User: A glutamate on a helix, with methionine and leucine side chains nearby, marks this site on a DUF1844 domain-containing protein from unclassified Acidobacteriota.

The target sequence is: MSLLTSAMFQMGLAARPGEPPPPPDLVAAQETIDLLLVLQEKTKGNLTKEEEEILNGGLYELRMAFVELNRRMGRPVR

The starting antibody Fv is: VH: EVQLQQSGPELVKPGASVKMSCKASGYTFTIYIMNWVKQSHGKSLEWIGRIDPENGETFYNQKFKGKATLTVDKSSRTAHMELRSLTSADSALYFCVRQGLLPGSAFDYWGQGTTVTVSS VL: DILLTQSPAILSVSPGERVSFSCRASQSVSIVLHWYQQRTNGSPRLVIKYASMLESGIPSRFSGSGSGTDFTLSINSVESEDIADYYCQQNLYSESTFGGGTKLEIK

Computed backbone of the complex, before any changes:
Amino acid sequence: MSLLTSAMFQMGLAARPGEPPPPPDLVAAQETIDLLLVLQEKTKGNLTKEEEEILNGGLYELRMAFVELNRRMGRPVR
Amino acid sequence: EVQLQQSGPELVKPGASVKMSCKASGYTFTIYIMNWVKQSHGKSLEWIGRIDPENGETFYNQKFKGKATLTVDKSSRTAHMELRSLTSADSALYFCVRQGLLPGSAFDYWGQGTTVTVSS
Amino acid sequence: DILLTQSPAILSVSPGERVSFSCRASQSVSIVLHWYQQRTNGSPRLVIKYASMLESGIPSRFSGSGSGTDFTLSINSVESEDIADYYCQQNLYSESTFGGGTKLEIK
């Protein structure tokens, strides 16, 4: 969960109470997504059902949001 | 299938409190944030607040602090909202709503709503 | 406080016409803007998430566009089942907010 949340902040798609969202950093967000993909593969078959749901579902939504944000900003995707 | 089943309509007197329930089924209750939304007379939607069912942490719309209290019972997969010091302005339709897994996720499943009527 | 202004309050269109719903934010919400449909006596139903992503089970005649402060929900060929109220929502900031809604009528 922590890495998923971090990626959302890196994309400027979340804000803490009383604060504006951080400026987008799509390079950092891509690196975080890449780490999550490695984690997904390395933990395959070794997660609780809840952990698997969070990782698989969260990563799917995160990647879709990343593609949409990147399309709007016109930045290259690694 | 995901379902949020809310408690039935409430007819209450001004000054009283009401506590409504929202029973979740068809998904892992503890990993999705639960939100509550007020709909006044068929139109405006107002976000009331949210609760993390895992640890009970809450965050409220400033307008509803002191009015609404959100709680969860993990063992029964049920969220509750209590409204206190009711006035006619609190007469509305109240929804519980599941949020997706990420901060900023959309509200993907809505309960059927609980009608609260405050009669003088 | 992020104010979402939806206009117009009422849209009246003939079946088969293209219709567009406007949502304007008082400050940037990036792409964290979602659209909901609410039919008479029903609960809101998610239609578009993150400005442009069609929710599973929603007909492809629905589309969304925009980012920042100006957003549009479109139906490219209105059907009678699309008669409903439509709401936008921002969930970027910690206190989520909704627009005032636009009613779609067929006429």
């Amino acid at each position: 969960m922590s890495l998923l949340t971090s990626a959302m902040f890196q994309m400027g798609l979340a804000a803490r109470p009383g604060e504006p969202p951080p400026p987008p950093d799509l390079v950092a967000a891509q690196e975080t997504i890449d780490l999550l993909l490695v984690l997904q593969e390395k933990t395959k078959g070794n997660l609780t059902k809840e952990e698997e749901e969070i990782l698989n579902g969260g990563l799917y939504e995160l990647r879709m949001a990343f593609v949409e944000l990147n399309r709007r900003m016109g930045r290259p995707v690694r | 299938e995901v379902q949020l089943q809310q408690s039935g309509p409430e007819l209450v007197k001004p000054g009283a409190s009401v506590k409504m329930s929202c029973k979740a089924s068809g998904y892992t209750f503890t990993i999705y944030i639960m939100n509550w939304v007020k709909q006044s007379h068929g139109k405006s939607l107002e976000w009331i607040g949210r609760i993390d069912p895992e640890n009970g942490e809450t965050f409220y719309n400033q307008k509803f602090k002191g009015k609404a209290t959100l709680t969860v019972d993990k063992s029964s997969r049920t969220a509750h909202m209590e409204l206190r010091s009711l006035t006619s302005a609190d007469s509305a339709l109240y929804f519980c709503v599941r949020q997706g897994l990420l901060p900023g996720s959309a509200f993907d499943y809505w309960g059927q709503g609980t009608t609260v009527t405050v009669s003088s | 406080d992020i104010l979402l202004t939806q206009s117009p309050a009422i849209l009246s269109v003939s079946p088969g016409e293209r219709v567009s719903f406007s949502c304007r934010a008082s400050q940037s919400v990036s792409i964290v803007l979602h659209w909901y449909q609410q039919r008479t006596n029903g609960s809101p139903r998610l239609v578009i998430k993150y400005a442009s992503m069609l929710e599973s089970g929603i007909p492809s005649r629905f589309s969304g566009s925009g980012s920042g402060t100006d957003f549009t929900l479109s139906i490219n060929s209105v059907e009678s089942e699309d008669i409903a109220d439509y709401y936008c929502q921002q969930n970027l900031y910690s206190e989520s907010t909704f627009g005032g809604g636009t009613k779609l009528e067929i006429k």

How do they meet?

Reply: All structures and binding effects described here are computed, and none is measured. H: and L: mark the antibody's heavy and light chains, each numbered sequentially; residues without a prefix belong to the target.

The glutamate is Glu61, which hydrogen bonds to H:Ser105 and L:Tyr50. Beside it, H:Leu102 lies among Leu4, Met8, Gly58 and Leu62. CDR-H1 faces the acidic Glu50 and Glu53, while CDR-L3 follows the target loop from Leu13 to Pro21.

User: What does H:Y32R do?

Reply: Computed binding goes up, and this becomes the working design. The CDR-H1 tyrosine rests against Glu53 and hydrogen bonds to it, whereas the arginine only grazes it in this model. The contacts do not explain the gain, though a positive charge plausibly suits this acidic patch.

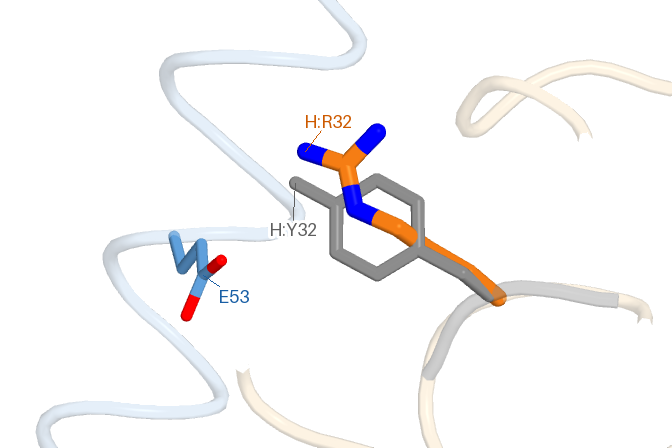
H:Y32R beside Glu53, with the old side chain in gray, the new one in orange and target residues in blue. Each close-up shows one of several predicted models, with close polar atoms joined by dashes; the text goes by what most predictions agree on, which may be fewer bonds.

User: What about adding H:N55D and L:M53I together?

Reply: The pair is predicted to be advantageous, and both mutations join the working design. In CDR-H2, neither H:Asn55 nor the aspartate keeps a steady contact with the target. In CDR-L2, L:Met53 touches Met64 and Glu68, and the shorter, branched isoleucine keeps only Met64. No new contact accounts for the result, and neither mutation can be credited alone.

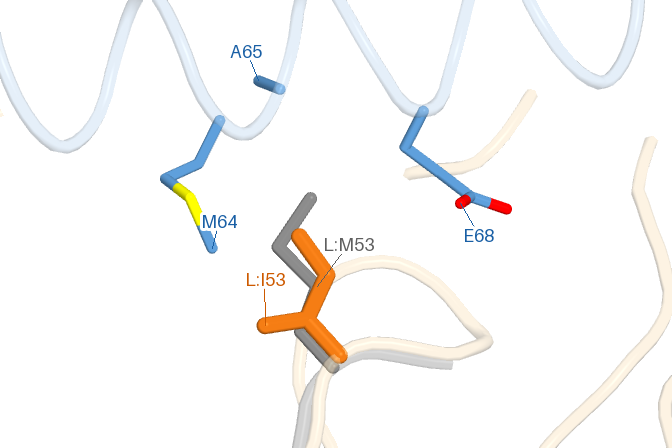
L:M53I with target residues Met64, Ala65 and Glu68.

User: How does L:Y50H fare?

Reply: Computed binding goes down, so tyrosine stays. L:Tyr50, in CDR-L2, lies against Met8, Glu61 and Ala65 and hydrogen bonds to Glu61. Histidine merely brushes Met8 and Glu68, probably because it is too short to fill the same space. Contacts gained elsewhere, including a bond from the H:Leu101 backbone to Glu61, do not compensate.

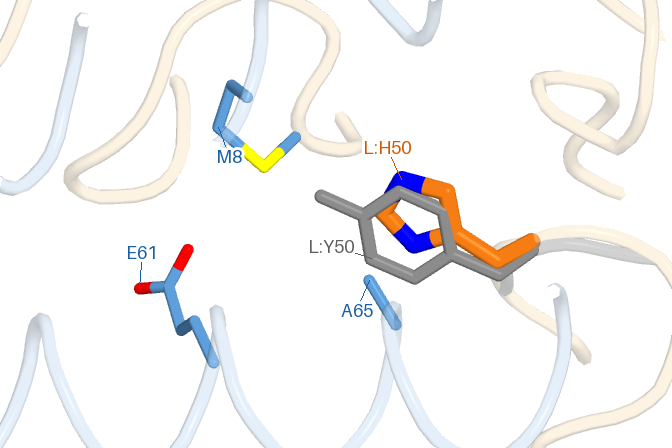
L:Y50H with target residues Met8, Glu61 and Ala65.

User: And H:L102Q, in CDR-H3?

Reply: It is predicted to be severely damaging. In the working design, the leucine contacts Met8, Glu61 and Leu62. Glutamine reaches Leu4, Met8 and Glu61 but loses Leu62, and neighbouring H:Pro103 leaves Thr5. A polar amide is likely a poor match for these largely hydrophobic surroundings.

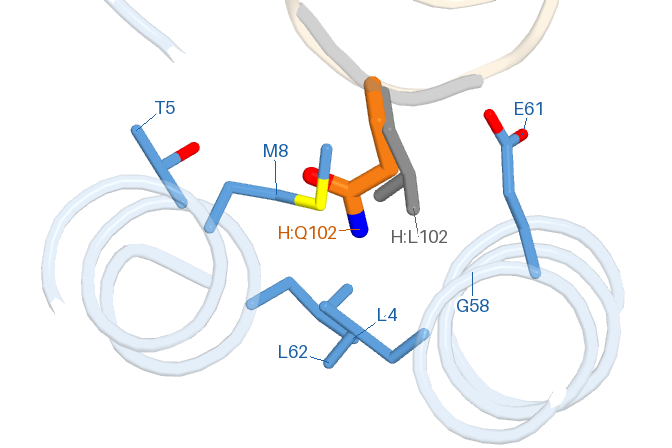
H:L102Q among Leu4, Thr5, Met8, Gly58, Glu61 and Leu62.

User: What happens with L:Y50R?

Reply: Computed binding goes down sharply. Arginine forms a salt bridge with Glu61 and still touches Ala65, but lacks the tyrosine's contact with Met8. Nearby, H:Leu102 replaces H:Leu101 against Gly58. Pairing charges apparently cannot substitute for the fit of the tyrosine ring and its hydroxyl.

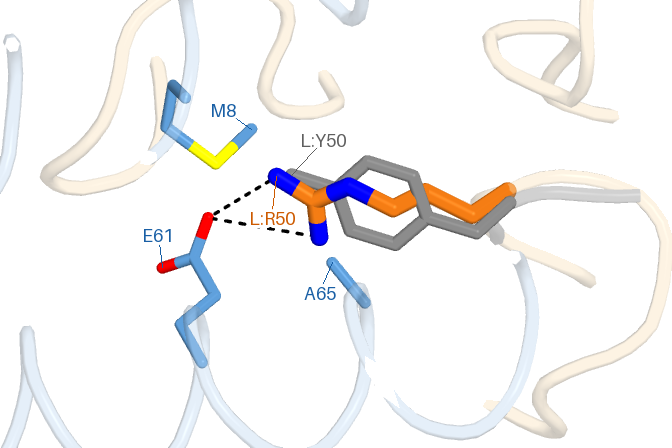
L:Y50R beside Met8, Glu61 and Ala65.

User: What about a design with H:I31H and L:V32W?

Reply: This combination is predicted to be very damaging. Beforehand, H:Ile31 in CDR-H1 sits against Glu53 and Ile54, and L:Val32 in CDR-L1 touches Leu13. Afterwards, the antibody cannot be placed reliably, so there are no new contacts to interpret. Tryptophan may crowd Leu13, or histidine may suit Ile54 poorly, but their effects cannot be separated.

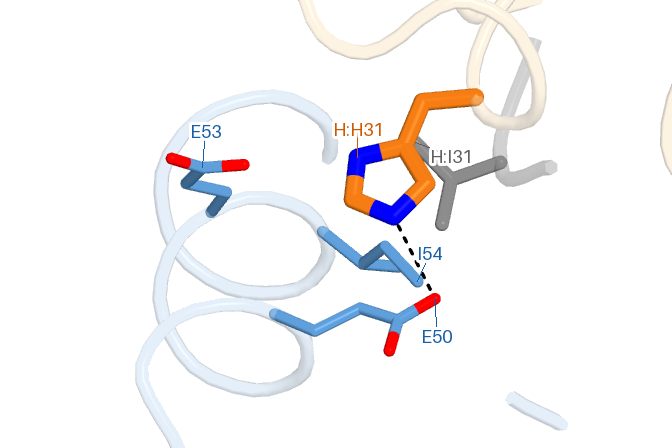
H:I31H with target residues Glu50, Glu53 and Ile54.

User: And H:L102K with L:S94W?

Reply: Computed binding drops steeply, and the way the two proteins meet is again uncertain. Lysine puts a charge where leucine meets Met8 and Leu62. Tryptophan replaces a small CDR-L3 serine that hydrogen bonds to the Ala15 backbone and touches Pro17. Either mutation, or both, could be responsible.

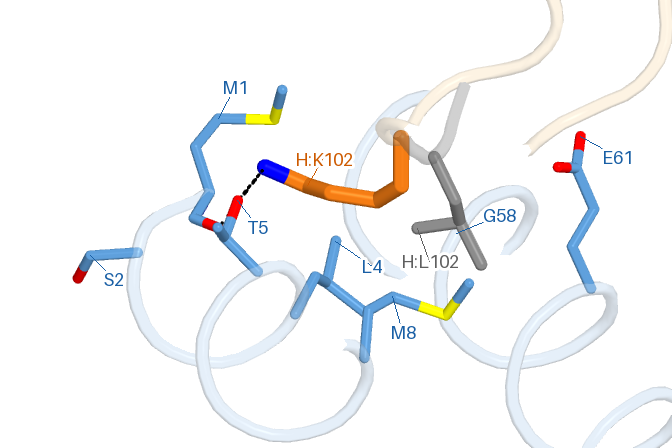
H:L102K with Met1, Ser2, Leu4, Thr5, Met8, Gly58 and Glu61.

User: What does L:I31F do?

Reply: The prediction is a large fall in binding. This CDR-L1 isoleucine touches Leu13, Glu68 and Leu69; phenylalanine keeps those partners and adds Arg72. That arginine also loses its contact with L:Ser67 and gains a hydrogen bond to the L:Gly66 backbone. The contacts give no clear cause, although the ring may be too bulky here.

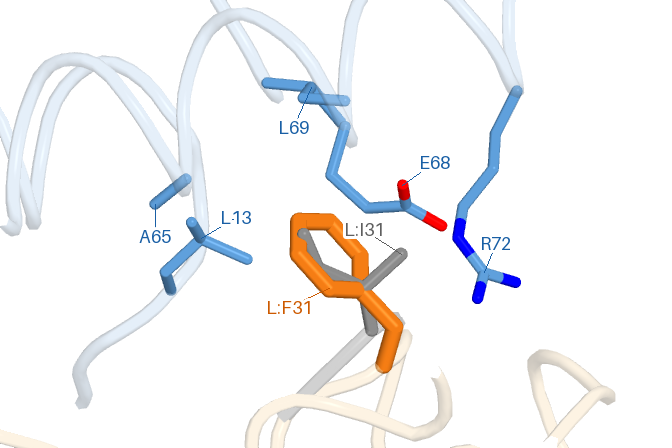
L:I31F among Leu13, Ala65, Glu68, Leu69 and Arg72.

User: How about H:L102I?

Reply: It is predicted to be strongly damaging. Isoleucine retains Met8, Glu61 and Leu62 and adds Gly58, but H:Ser105 and L:Tyr50 both lose their hydrogen bonds to Glu61, which bonds to the H:Leu101 backbone instead. H:Glu54 also comes close to the similarly charged Glu50. Branching nearer the backbone may shift the loop and disturb its neighbours.

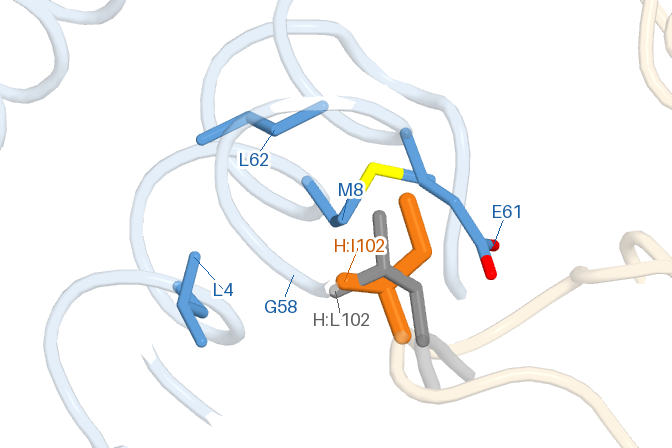
H:L102I among Leu4, Met8, Gly58, Glu61 and Leu62.

User: What follows from L:Y93T?

Reply: Computed binding goes down. The CDR-L3 tyrosine leans on Pro21, while threonine makes no lasting contact, and the backbone hydrogen bond between L:Leu92 and Ala15 disappears. Aromatic rings often sit well against proline, and threonine probably lacks the reach.

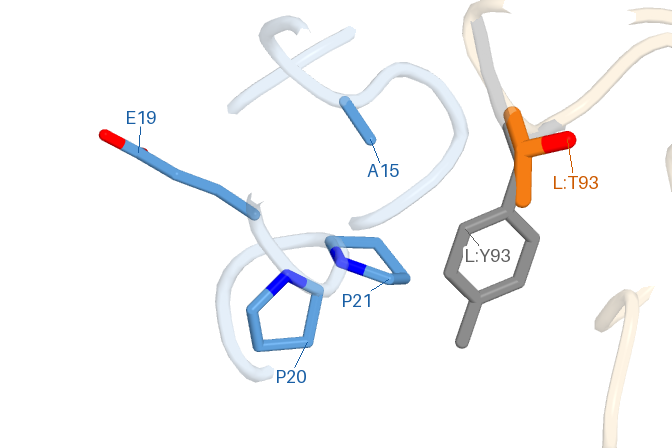
L:Y93T beside Ala15, Glu19, Pro20 and Pro21.

User: And H:P103G?

Reply: That mutation is predicted to be damaging. The CDR-H3 proline touches Thr5, Met8 and Ala14, and glycine holds none of them. The L:Leu92 bond to Ala15 is lost here too. Removing the ring likely costs both hydrophobic surface and loop stiffness.

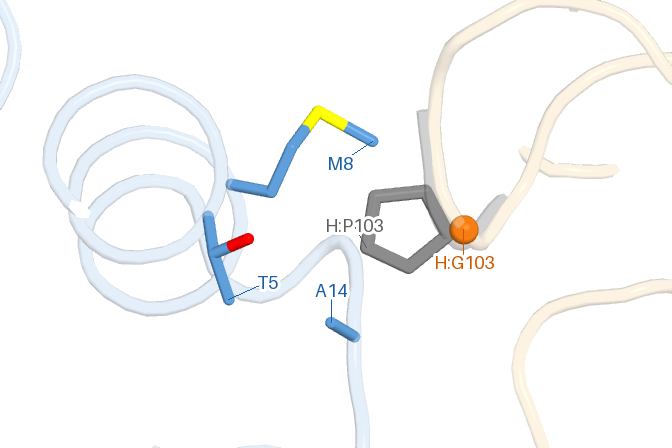
H:P103G with target residues Thr5, Met8 and Ala14.

User: What about H:R32Q together with H:G104R?

Reply: Computed binding goes down by a wide margin. As the working design is now modelled, H:Arg32 forms a salt bridge with Glu53, whereas glutamine has no stable partner. In CDR-H3, H:Gly104 only skims Met8 and Leu13; arginine there bonds to the Ala15 backbone and touches Ala14, which H:Pro103 gives up. The lost charge pair, the added bulk or both may be the cause.

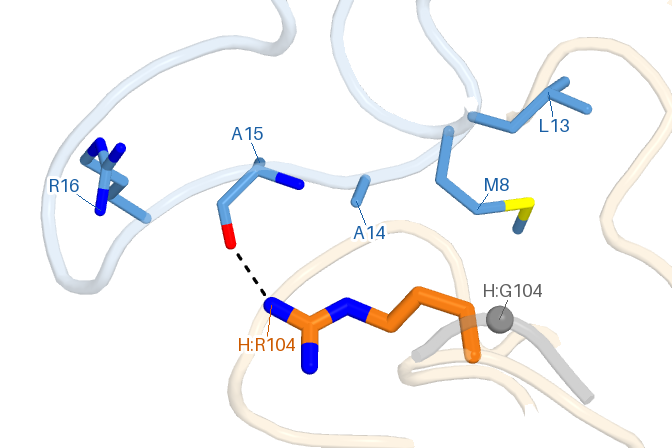
H:G104R with Met8, Leu13, Ala14, Ala15 and Arg16.

User: How do H:G104F and L:Y50W fare together?

Reply: They are predicted to be highly damaging. Tryptophan keeps the tyrosine's partners, including the hydrogen bond to Glu61, and phenylalanine gains Ala14. However, CDR-H3 contacts rearrange: H:Leu102 loses Met8 and takes Gly58 from H:Leu101, while H:Pro103 loses Ala14. This suggests crowding, though neither ring can be blamed individually.

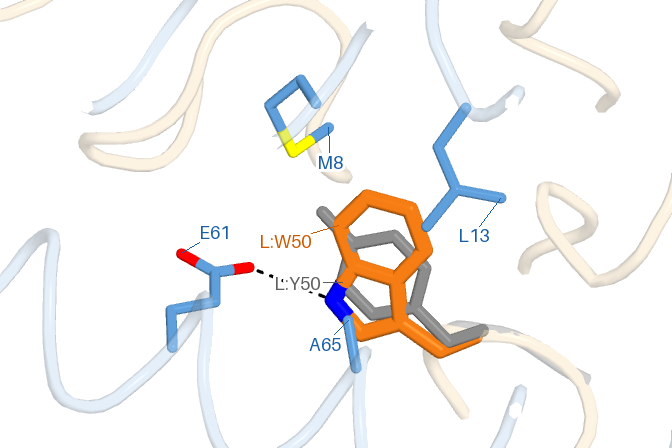
L:Y50W with target residues Met8, Leu13, Glu61 and Ala65.

User: What does H:G104S do?

Reply: Computed binding goes up, and serine enters the working design. Where glycine hardly meets the target, serine hydrogen bonds to the Leu13 backbone, and H:Leu102 gains Gly58. These gains appear to outweigh the loss of the H:Pro103 contact with Ala14 and the L:Leu92 bond to Ala15. A small hydroxyl probably reaches the target backbone without much crowding.

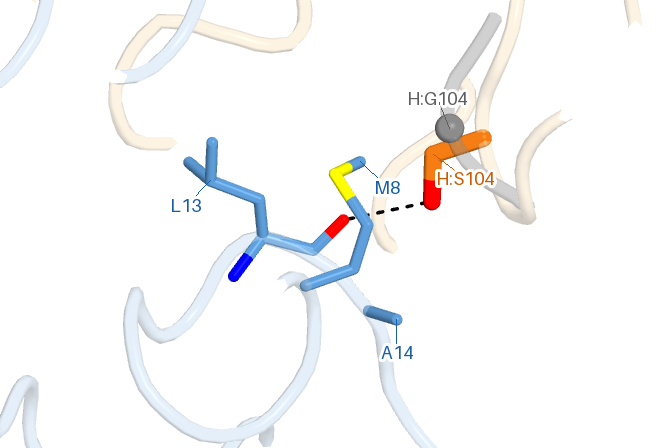
H:G104S beside Met8, Leu13 and Ala14.

User: With that serine present, what does H:L102I do?

Reply: Once again, computed binding goes far down. Isoleucine keeps Met8, Gly58, Glu61 and Leu62 but misses Leu4. The H:Ser105 bond to Glu61, the H:Arg32 salt bridge and the H:Thr28 contact with Glu50 all disappear, while L:Ser52 gains a bond to Arg71. Both isoleucine designs suggest that this position depends on shape as well as hydrophobicity.

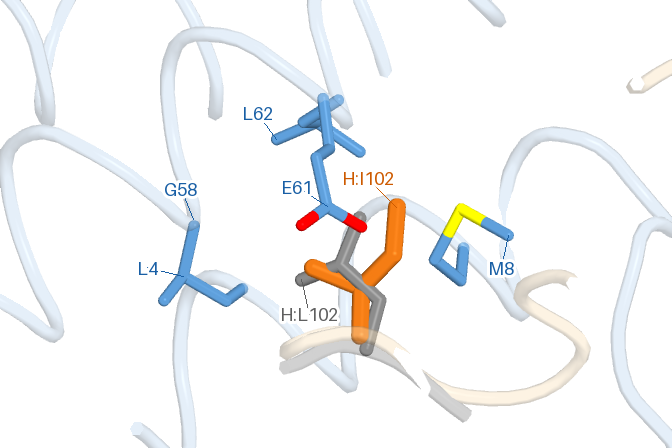
H:L102I with target residues Leu4, Met8, Gly58, Glu61 and Leu62.

User: Which design is best overall?

Reply: The one carrying H:Y32R, H:N55D, H:G104S and L:M53I. Its predicted binding is far better than that of the starting design, and its interface is modelled with confidence.

Its sequence is: VH: EVQLQQSGPELVKPGASVKMSCKASGYTFTIRIMNWVKQSHGKSLEWIGRIDPEDGETFYNQKFKGKATLTVDKSSRTAHMELRSLTSADSALYFCVRQGLLPSSAFDYWGQGTTVTVSS VL: DILLTQSPAILSVSPGERVSFSCRASQSVSIVLHWYQQRTNGSPRLVIKYASILESGIPSRFSGSGSGTDFTLSINSVESEDIADYYCQQNLYSESTFGGGTKLEIK

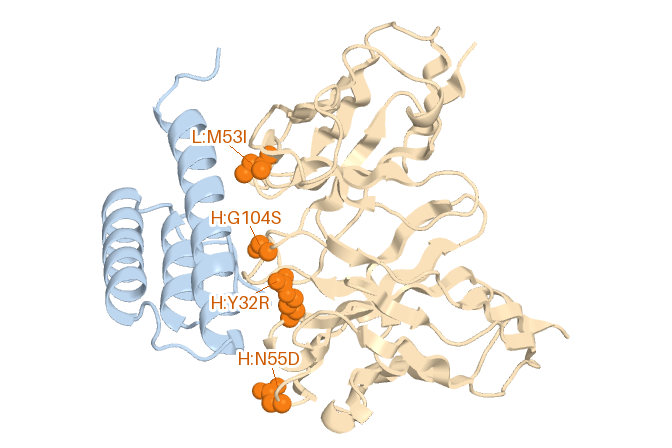
The whole final complex, with the target in pale blue, the binder in pale orange and side chains that differ from the start as orange spheres.

User: What does this target want from a binder?

Reply: The predictions favor a closely fitted core around Met8 and Glu61: leucine at H:102, proline at H:103 and tyrosine at L:50, with that tyrosine and H:Ser105 hydrogen bonding to Glu61.

Around the core, they favor a small hydrogen-bonding side chain at H:104 for the Leu13 backbone, arginine at H:32 facing Glu53, a compact aliphatic residue at L:31, and tyrosine at L:93 against Pro21. H:Asp55 and L:Ile53 are supported only as a pair.

They argue against polar or beta-branched replacements for H:Leu102, histidine or arginine at L:50, phenylalanine at L:31, and trimming H:Pro103 or L:Tyr93. Large side chains at H:104, L:32 and L:94 also look risky, as does tryptophan at L:50, although each appears only alongside another mutation. An extra contact or salt bridge seems to help predicted binding only when the existing fit is largely preserved.